# Substitutions in a minibinder against a staphylococcal DUF3168 protein

The binder covered a face of β-strands, with its bordering loops and a helical edge, on a DUF3168 domain-containing protein from Staphylococcus. All structures and binding effects described here were computed, not measured.

Target: MQSAQFQLFNYIFKQVSALGVPVITMRDYHDDVPYPFVMIQSMTDDEHKATFDSYTGRPSATLHIWGLDDDRGAHDALYMQVHNILSDDIALDGYTLFNAQINTNVSDNDTTEQTLIHTTINVEYDAH

Starting binder, 63 residues with two helices: NSSGDTPRDFIKEYIKALKKYEKEFKKYAEENGISPDDSDEYNKKLSEFIKYAQEEIEKRLKQ

Co-folded model of the target and the binder:
């Protein structure tokens, strides 16, 4: 059985990919990835997978949505879809994730040639 | 900061900084006895660190 963190990562990757936008990890970024795209920040504890009889705690994820300022409406629509995916209770193998606590930060970078919109989404779940 | 940086250059520098901060968090957790096996405390501290890192990265890169 895979850890709740690893299963959560795969769930998010699959569900967000179904929206029809690029989904990558930080290792897979390249300059040809079309905007807007979603980047899932890598798991920080993949070397410390819980054993079957260990407490798993509160699974969490951090996502980044990157886009240019030429279509802020599309960026917002993508954010709303991702937020909806993260808000639902999640049935994993051996875990149920619930009570999603989501924090969002939107930041514009006007120092680049084109304004870059960056949305960061942090989510934490209760698990049983 | 260089004038005229592309959005792609900013993203690449942001990712580089994130990887560095993640390594720093793992070291901090080890030094302070915050075990990944205690996922509640580990994930809580990680969330706090991610917010801190995002603020610091933006300050540095948006100069």

Each mutant was made from and compared with the template, the best design so far. Substitutions were carried forward only where stated.

## Ile11 to Ser, Tyr42 to Ile

Against the template, predicted binding with Ser11 and Ile42 was far weaker. Ile11, in helix 1, had nestled among target Tyr29, Tyr35, Phe37, Trp66 and Leu116. Serine hydrogen-bonded to both tyrosines but lost Phe37 and Leu116, probably underfilling a hydrophobic pocket. Binder position 42 lost only a marginal contact.

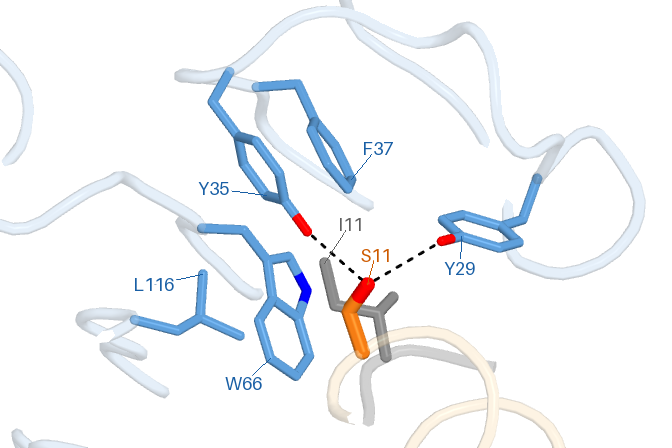
Ile11 (gray) to Ser (orange), with target Tyr29, Tyr35, Phe37, Trp66 and Leu116 (blue). Here and below, any dashes link polar atoms that lie close in one sampled model; a bond that most other predictions lack is treated as absent in the text.

## Lys19 to Met, Lys51 to Ser

The binding outlook for Met19 with Ser51 was likely neutral. Methionine kept lysine's contact with target Met26 and added Arg27, while neither residue at binder position 51 engaged the target steadily.

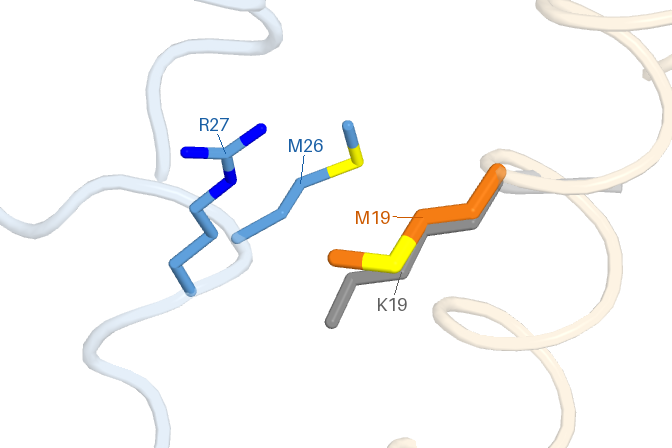
Lys19 to Met beside target Met26 and Arg27.

## Gln54 to Glu, Leu61 to Arg

With Glu54 and Arg61, modelled affinity was lowered. Arginine gained a hydrogen bond to the backbone of target Asp110, while glutamate only grazed Asn105, His118 and Thr120. An unpaired charge against the strands may have outweighed the gain.

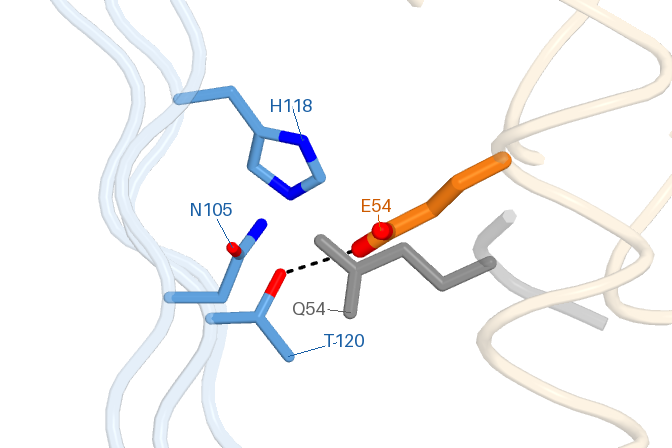
Gln54 to Glu near target Asn105, His118 and Thr120.

## Arg8 to Glu, Ile15 to Thr

Glu8 with Thr15 likely disfavored complex formation severely. Arg8 had hydrogen-bonded to target Tyr29, Tyr35 and the backbone of Asp31 and Val33, and Ile15 had rested on target Met26, Tyr29 and Met39. Both sets of interactions essentially vanished, and the binder docked differently.

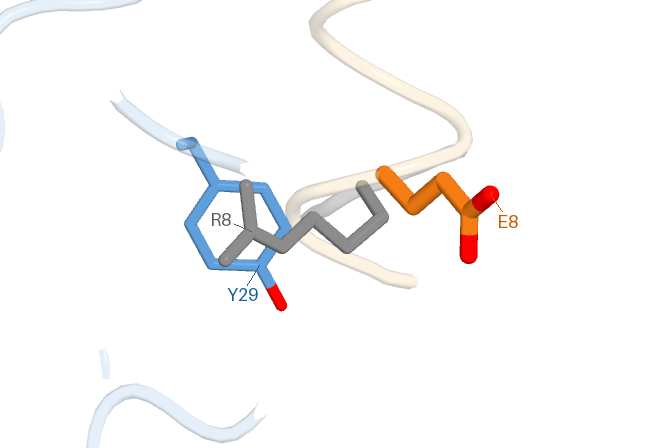
Arg8 to Glu near target Tyr29, with the old binder laid onto the new pose.

## Phe10 to Tyr, Leu46 to Phe

Per the model, Tyr10 with Phe46 probably boosted affinity, and this mutant became the template. Tyrosine preserved the ring's contacts with target Trp66, Asn109 and Leu116. In helix 2, the larger Phe46 reached target Met43, where leucine had only brushed Thr44. Either substitution could have been responsible.

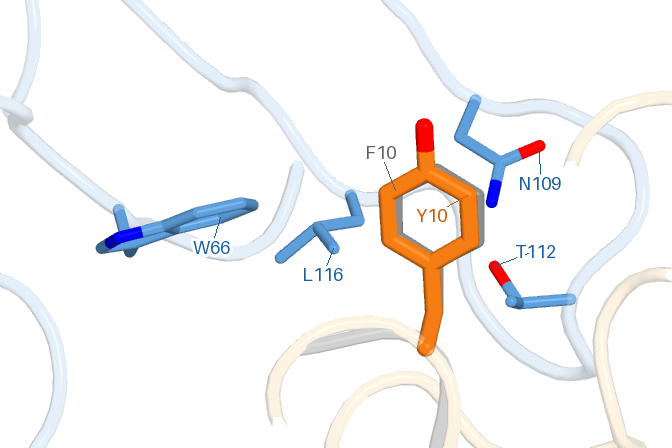
Phe10 to Tyr among target Trp66, Asn109, Thr112 and Leu116.

## Tyr10 to Arg, Ile11 to Leu

The mutant carrying Arg10 and Leu11 was predicted to engage the target less strongly. Leucine retained isoleucine's partners, but arginine left target Trp66, Asn109 and Leu116 for Asp110 and Thr111, suggesting that lost aromatic packing mattered.

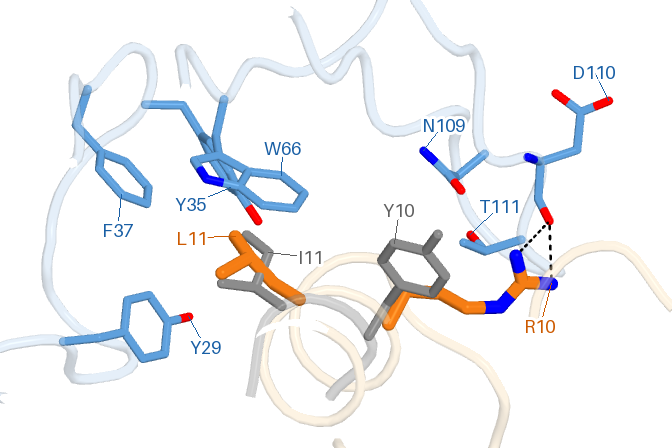
Tyr10 to Arg and Ile11 to Leu near target Tyr35, Trp66 and Asp110.

## Arg8 to Asp, Asn43 to Trp, Leu61 to Tyr

Computed binding with Asp8, Trp43 and Tyr61 was much weaker than the template's. Aspartate still bonded to target Tyr29 and Tyr35, but lost arginine's backbone bonds and sat near Asp31, where repulsion was plausible. Trp43 exchanged target Tyr55 for Met43, and Tyr61 found no lasting partner.

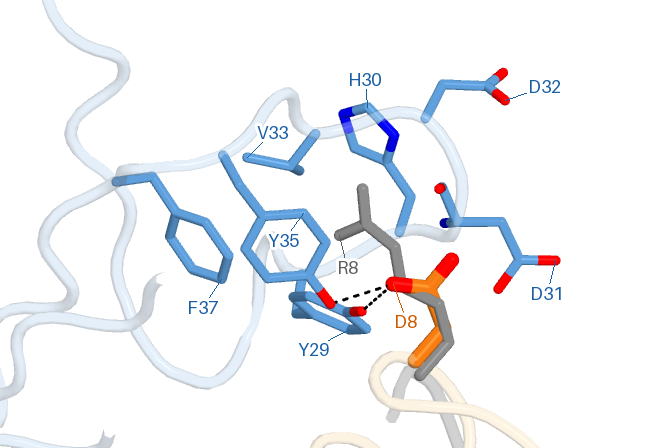
Arg8 to Asp beside target Tyr29, Asp31 and Tyr35.

## Pro7 to Met, Asp40 to Glu, Glu58 to Asn

For Met7, Glu40 and Asn58, the binding outlook was likely negative. Methionine kept proline's partners, including target Leu68 and Leu116, though without its rigidity. The other substitutions removed hydrogen bonds to target Arg58 and Ser107, respectively.

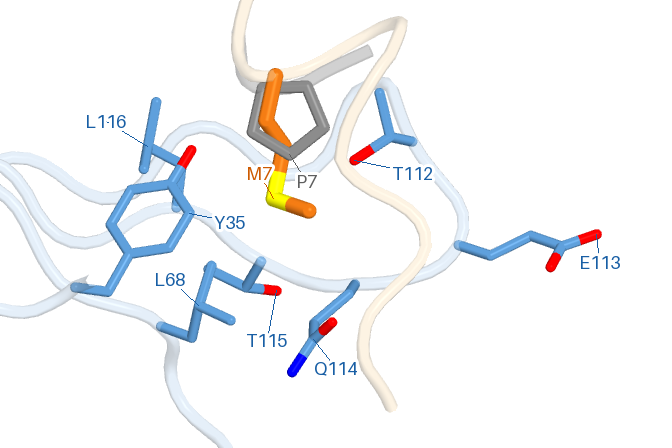
Pro7 to Met among target Leu68, Thr112, Gln114 and Leu116.

## Asn1 to Asp, Asp40 to Glu

Asp1 with Glu40 neither raised nor lowered predicted affinity. The binder's terminus had scarcely touched the target. Glu40 again lost the backbone bond to target Arg58, so the preceding decline more likely arose from Met7 or Asn58.

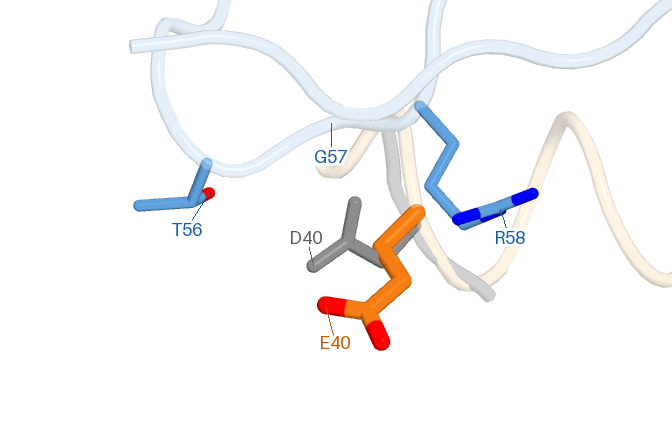
Asp40 to Glu near target Thr56, Gly57 and Arg58.

## Glu22 to Ala, Asn43 to Thr

Ala22 with Thr43 likely disfavored complex formation. Alanine could not hydrogen-bond to target Gln41, and threonine lay against target Met43 and Tyr55 without asparagine's bond to the latter. Packing apparently did not replace these polar links.

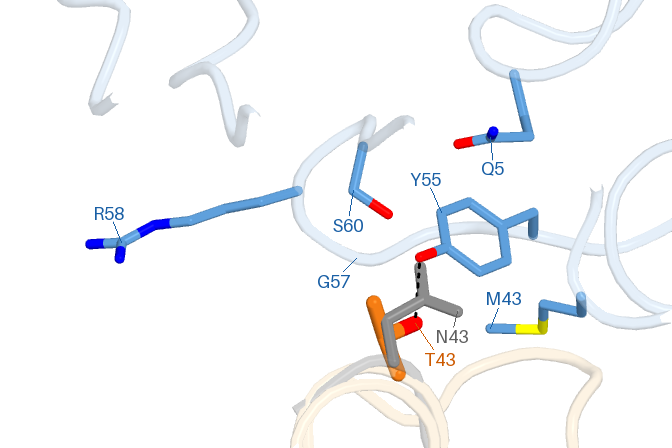
Asn43 to Thr beside target Met43 and Tyr55.

## Ser39 to Gln, Phe46 to Tyr, Lys51 to Leu

In the model, Gln39, Tyr46 and Leu51 probably left affinity unaltered. Gln39 lost backbone bonds to target Thr56 and Gly57, while Tyr46 stayed on target Met43 and gained a bond to Gln41, perhaps compensating. Leu51 made only glancing contact.

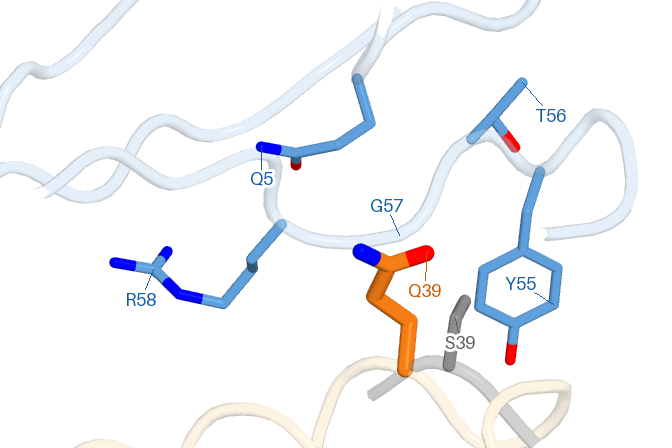
Ser39 to Gln near target Tyr55, Thr56 and Gly57.

## Asp5 to Lys, Tyr14 to Phe, Ser47 to Ile

The mutant bearing Lys5, Phe14 and Ile47 was predicted to bind more strongly and became the template. Lys5 kept a backbone bond to target Glu113, whose charge may suit lysine. Phe14 remained against target Trp66 and His118 without a hydroxyl. Ile47 traded a hydrogen bond to target Glu124 for packing against Asn122 and Glu124. Their individual contributions were not separated.

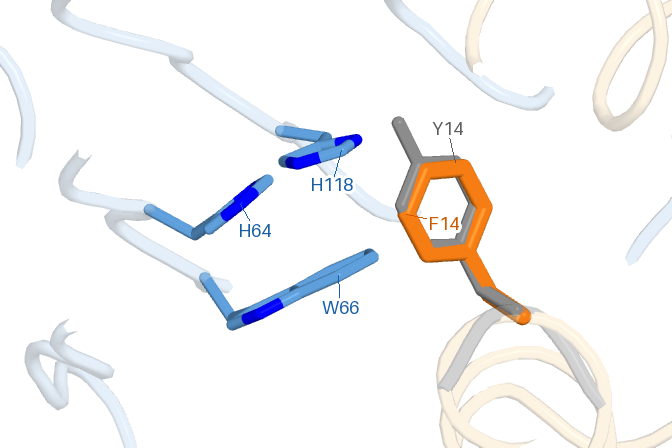
Tyr14 to Phe beside target His64, Trp66 and His118.

## Ile15 to His, Glu22 to Asp, Phe46 to Leu

Relative to the template, modelled binding with His15, Asp22 and Leu46 was far weaker. The more polar histidine lost target Met26, and the shorter aspartate no longer reached Gln41; both losses plausibly contributed. Leu46 still contacted target Met43.

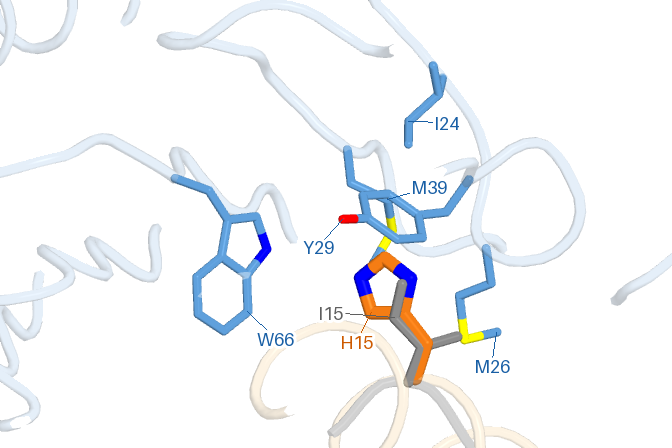
Ile15 to His among target Met26, Tyr29 and Met39.

## Arg8 to Asn, Lys12 to Leu

The outlook for binding with Asn8 and Leu12 was likely negative. Asparagine preserved most of arginine's hydrogen bonds but not that to target Val33, and leucine gave up the salt bridge to target Asp31. This acidic loop appeared to prefer positive partners.

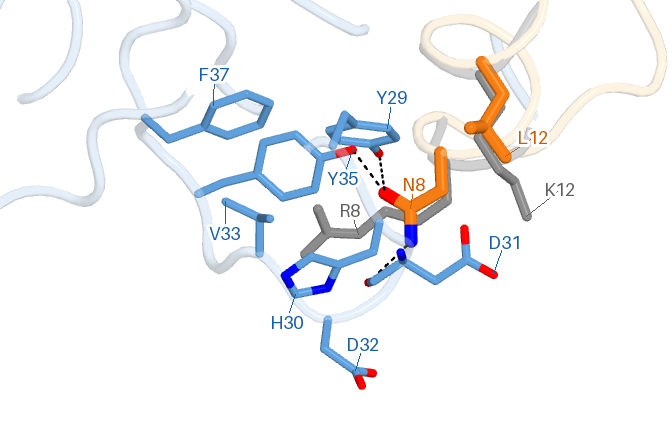
Arg8 to Asn and Lys12 to Leu near target Tyr29, Asp31 and Val33.

## Thr6 to Asp, Ile15 to Arg, Glu22 to Gln

With Asp6, Arg15 and Gln22, expected affinity fell sharply. The binder could not be placed reliably, so its contacts were unknown. A charged arginine at the hydrophobic site formerly filled by Ile15 was one plausible cause.

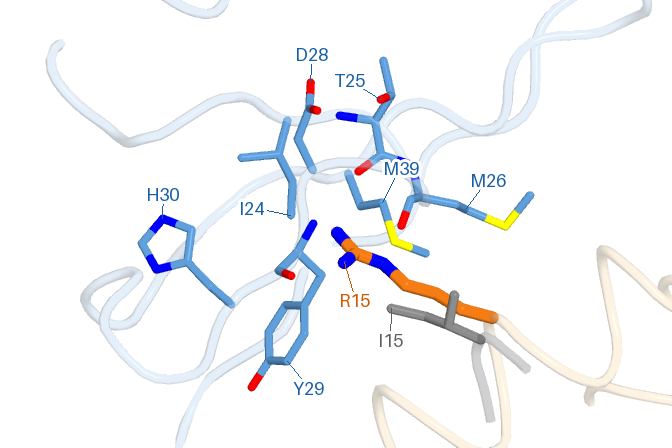
Ile15 to Arg, laid onto the earlier pose, near target Met26, Tyr29 and Met39.

## Asp40 to Glu, Lys51 to Arg

Glu40 with Arg51 likely left complex formation unaffected. Each conserved its charge and its target partner: glutamate lay against Arg58, and arginine hydrogen-bonded to Asn103.

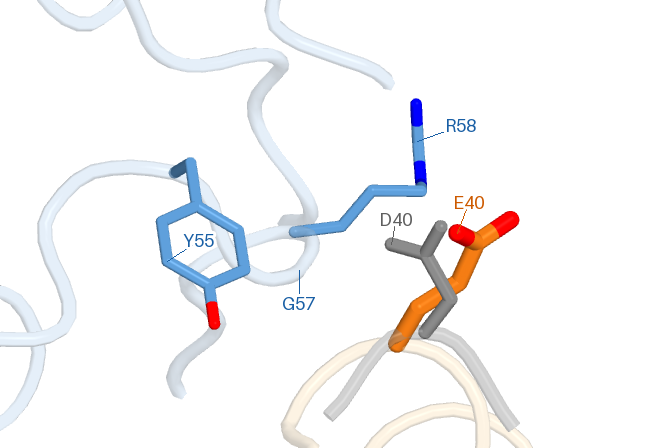
Asp40 to Glu beside target Tyr55, Gly57 and Arg58.

## Tyr42 to Met, Glu58 to Ile

According to the model, Met42 with Ile58 probably lowered affinity greatly. Isoleucine, like asparagine earlier, lost the hydrogen bond to target Ser107. Binder Tyr42 had no steady target contact in this template, so any cost of replacing it may have involved the binder's own fold.

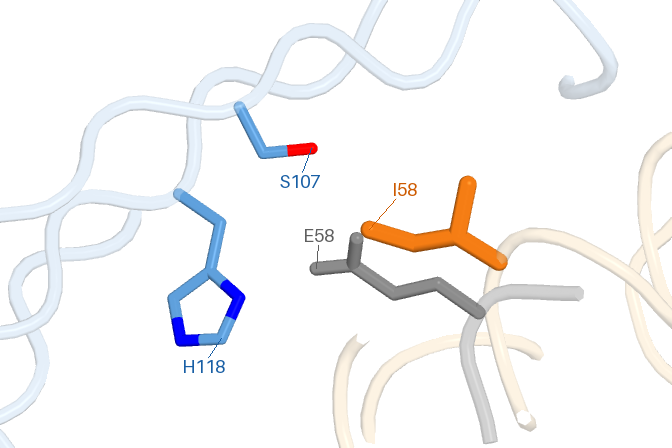
Glu58 to Ile near target Ser107 and His118.

## Asp40 to Asn, Ile47 to Leu, Leu61 to Glu

The mutant with Asn40, Leu47 and Glu61 was computed to engage the target far less strongly. Asn40 lost target Arg58, and Leu47 kept target Asn122 but not Glu124. Although Glu61 bonded to target Thr111, binder Asn43, Lys51 and Gln54 lost hydrogen bonds, suggesting that helix 2 sat less well.

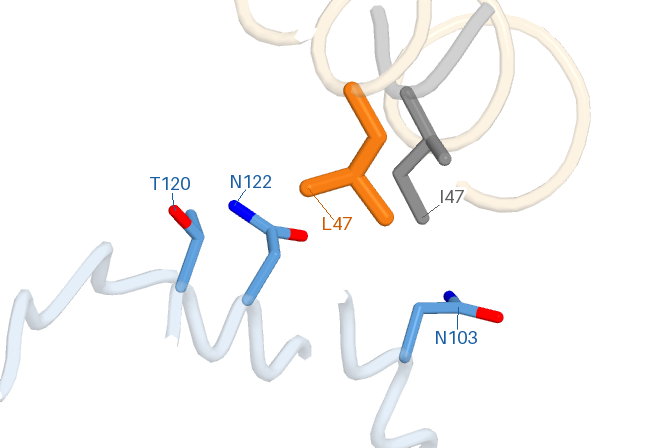
Ile47 to Leu near target Asn103, Thr120 and Asn122, with the old binder laid onto the new pose.

## Gly4 to Pro, Glu41 to Leu

Predicted binding with Pro4 and Leu41 was stronger than the template's, and both were kept. Their own contacts did not explain this: Pro4 only skimmed target Thr111 and Thr112, and Leu41 had no steady partner. Proline may have stiffened the binder's N-terminal loop. Elsewhere, binder Lys26 gained contact with target Glu47.

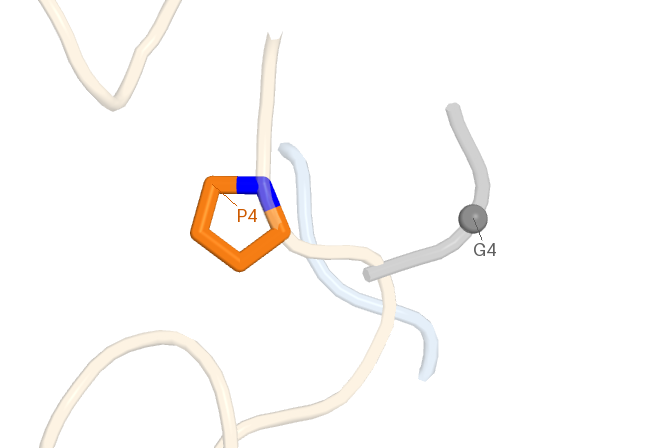
Gly4 to Pro, with the old binder laid onto the new pose.

## The resulting design and the target's preferences

This last mutant was the best overall, with far better predicted binding than the start. It carried Pro4, Lys5, Tyr10, Phe14, Leu41, Phe46 and Ile47.

Final binder: NSSPKTPRDYIKEFIKALKKYEKEFKKYAEENGISPDDSDLYNKKFIEFIKYAQEEIEKRLKQ

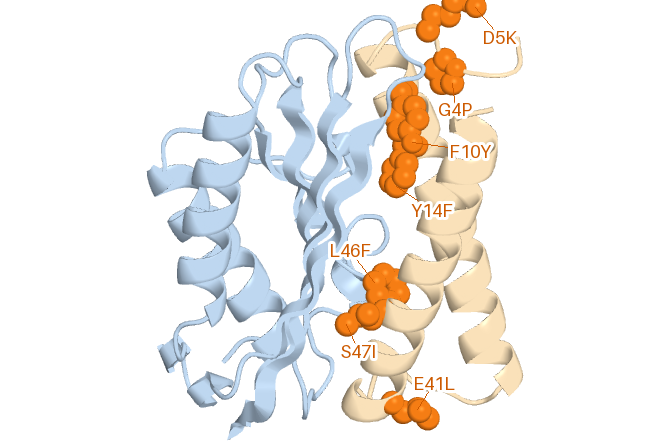
The final complex, with the target pale blue, the binder pale orange and substituted side chains as orange spheres.

Because substitutions came in groups, preferences at single positions remained inferences. On helix 1, the predictions favored aromatic rings at 10 and 14 against target Trp66, and aliphatic side chains at 11 and 15 around target Tyr29. They also favored keeping binder Pro7, positive Arg8 and Lys12 facing target Asp31, and a glutamate at 22 long enough to reach target Gln41.

On helix 2, they favored an aromatic residue at 46 over target Met43, isoleucine at 47 against target Asn122 and Glu124, and hydrogen bonding from binder Asn43 and Glu58. Binder positions 1, 19, 39 and 51 tolerated change, and 40 accepted either acid. The predictions argued against acids at binder position 8, polar residues at 11 or 15, and replacing Tyr42 merely because it made little contact.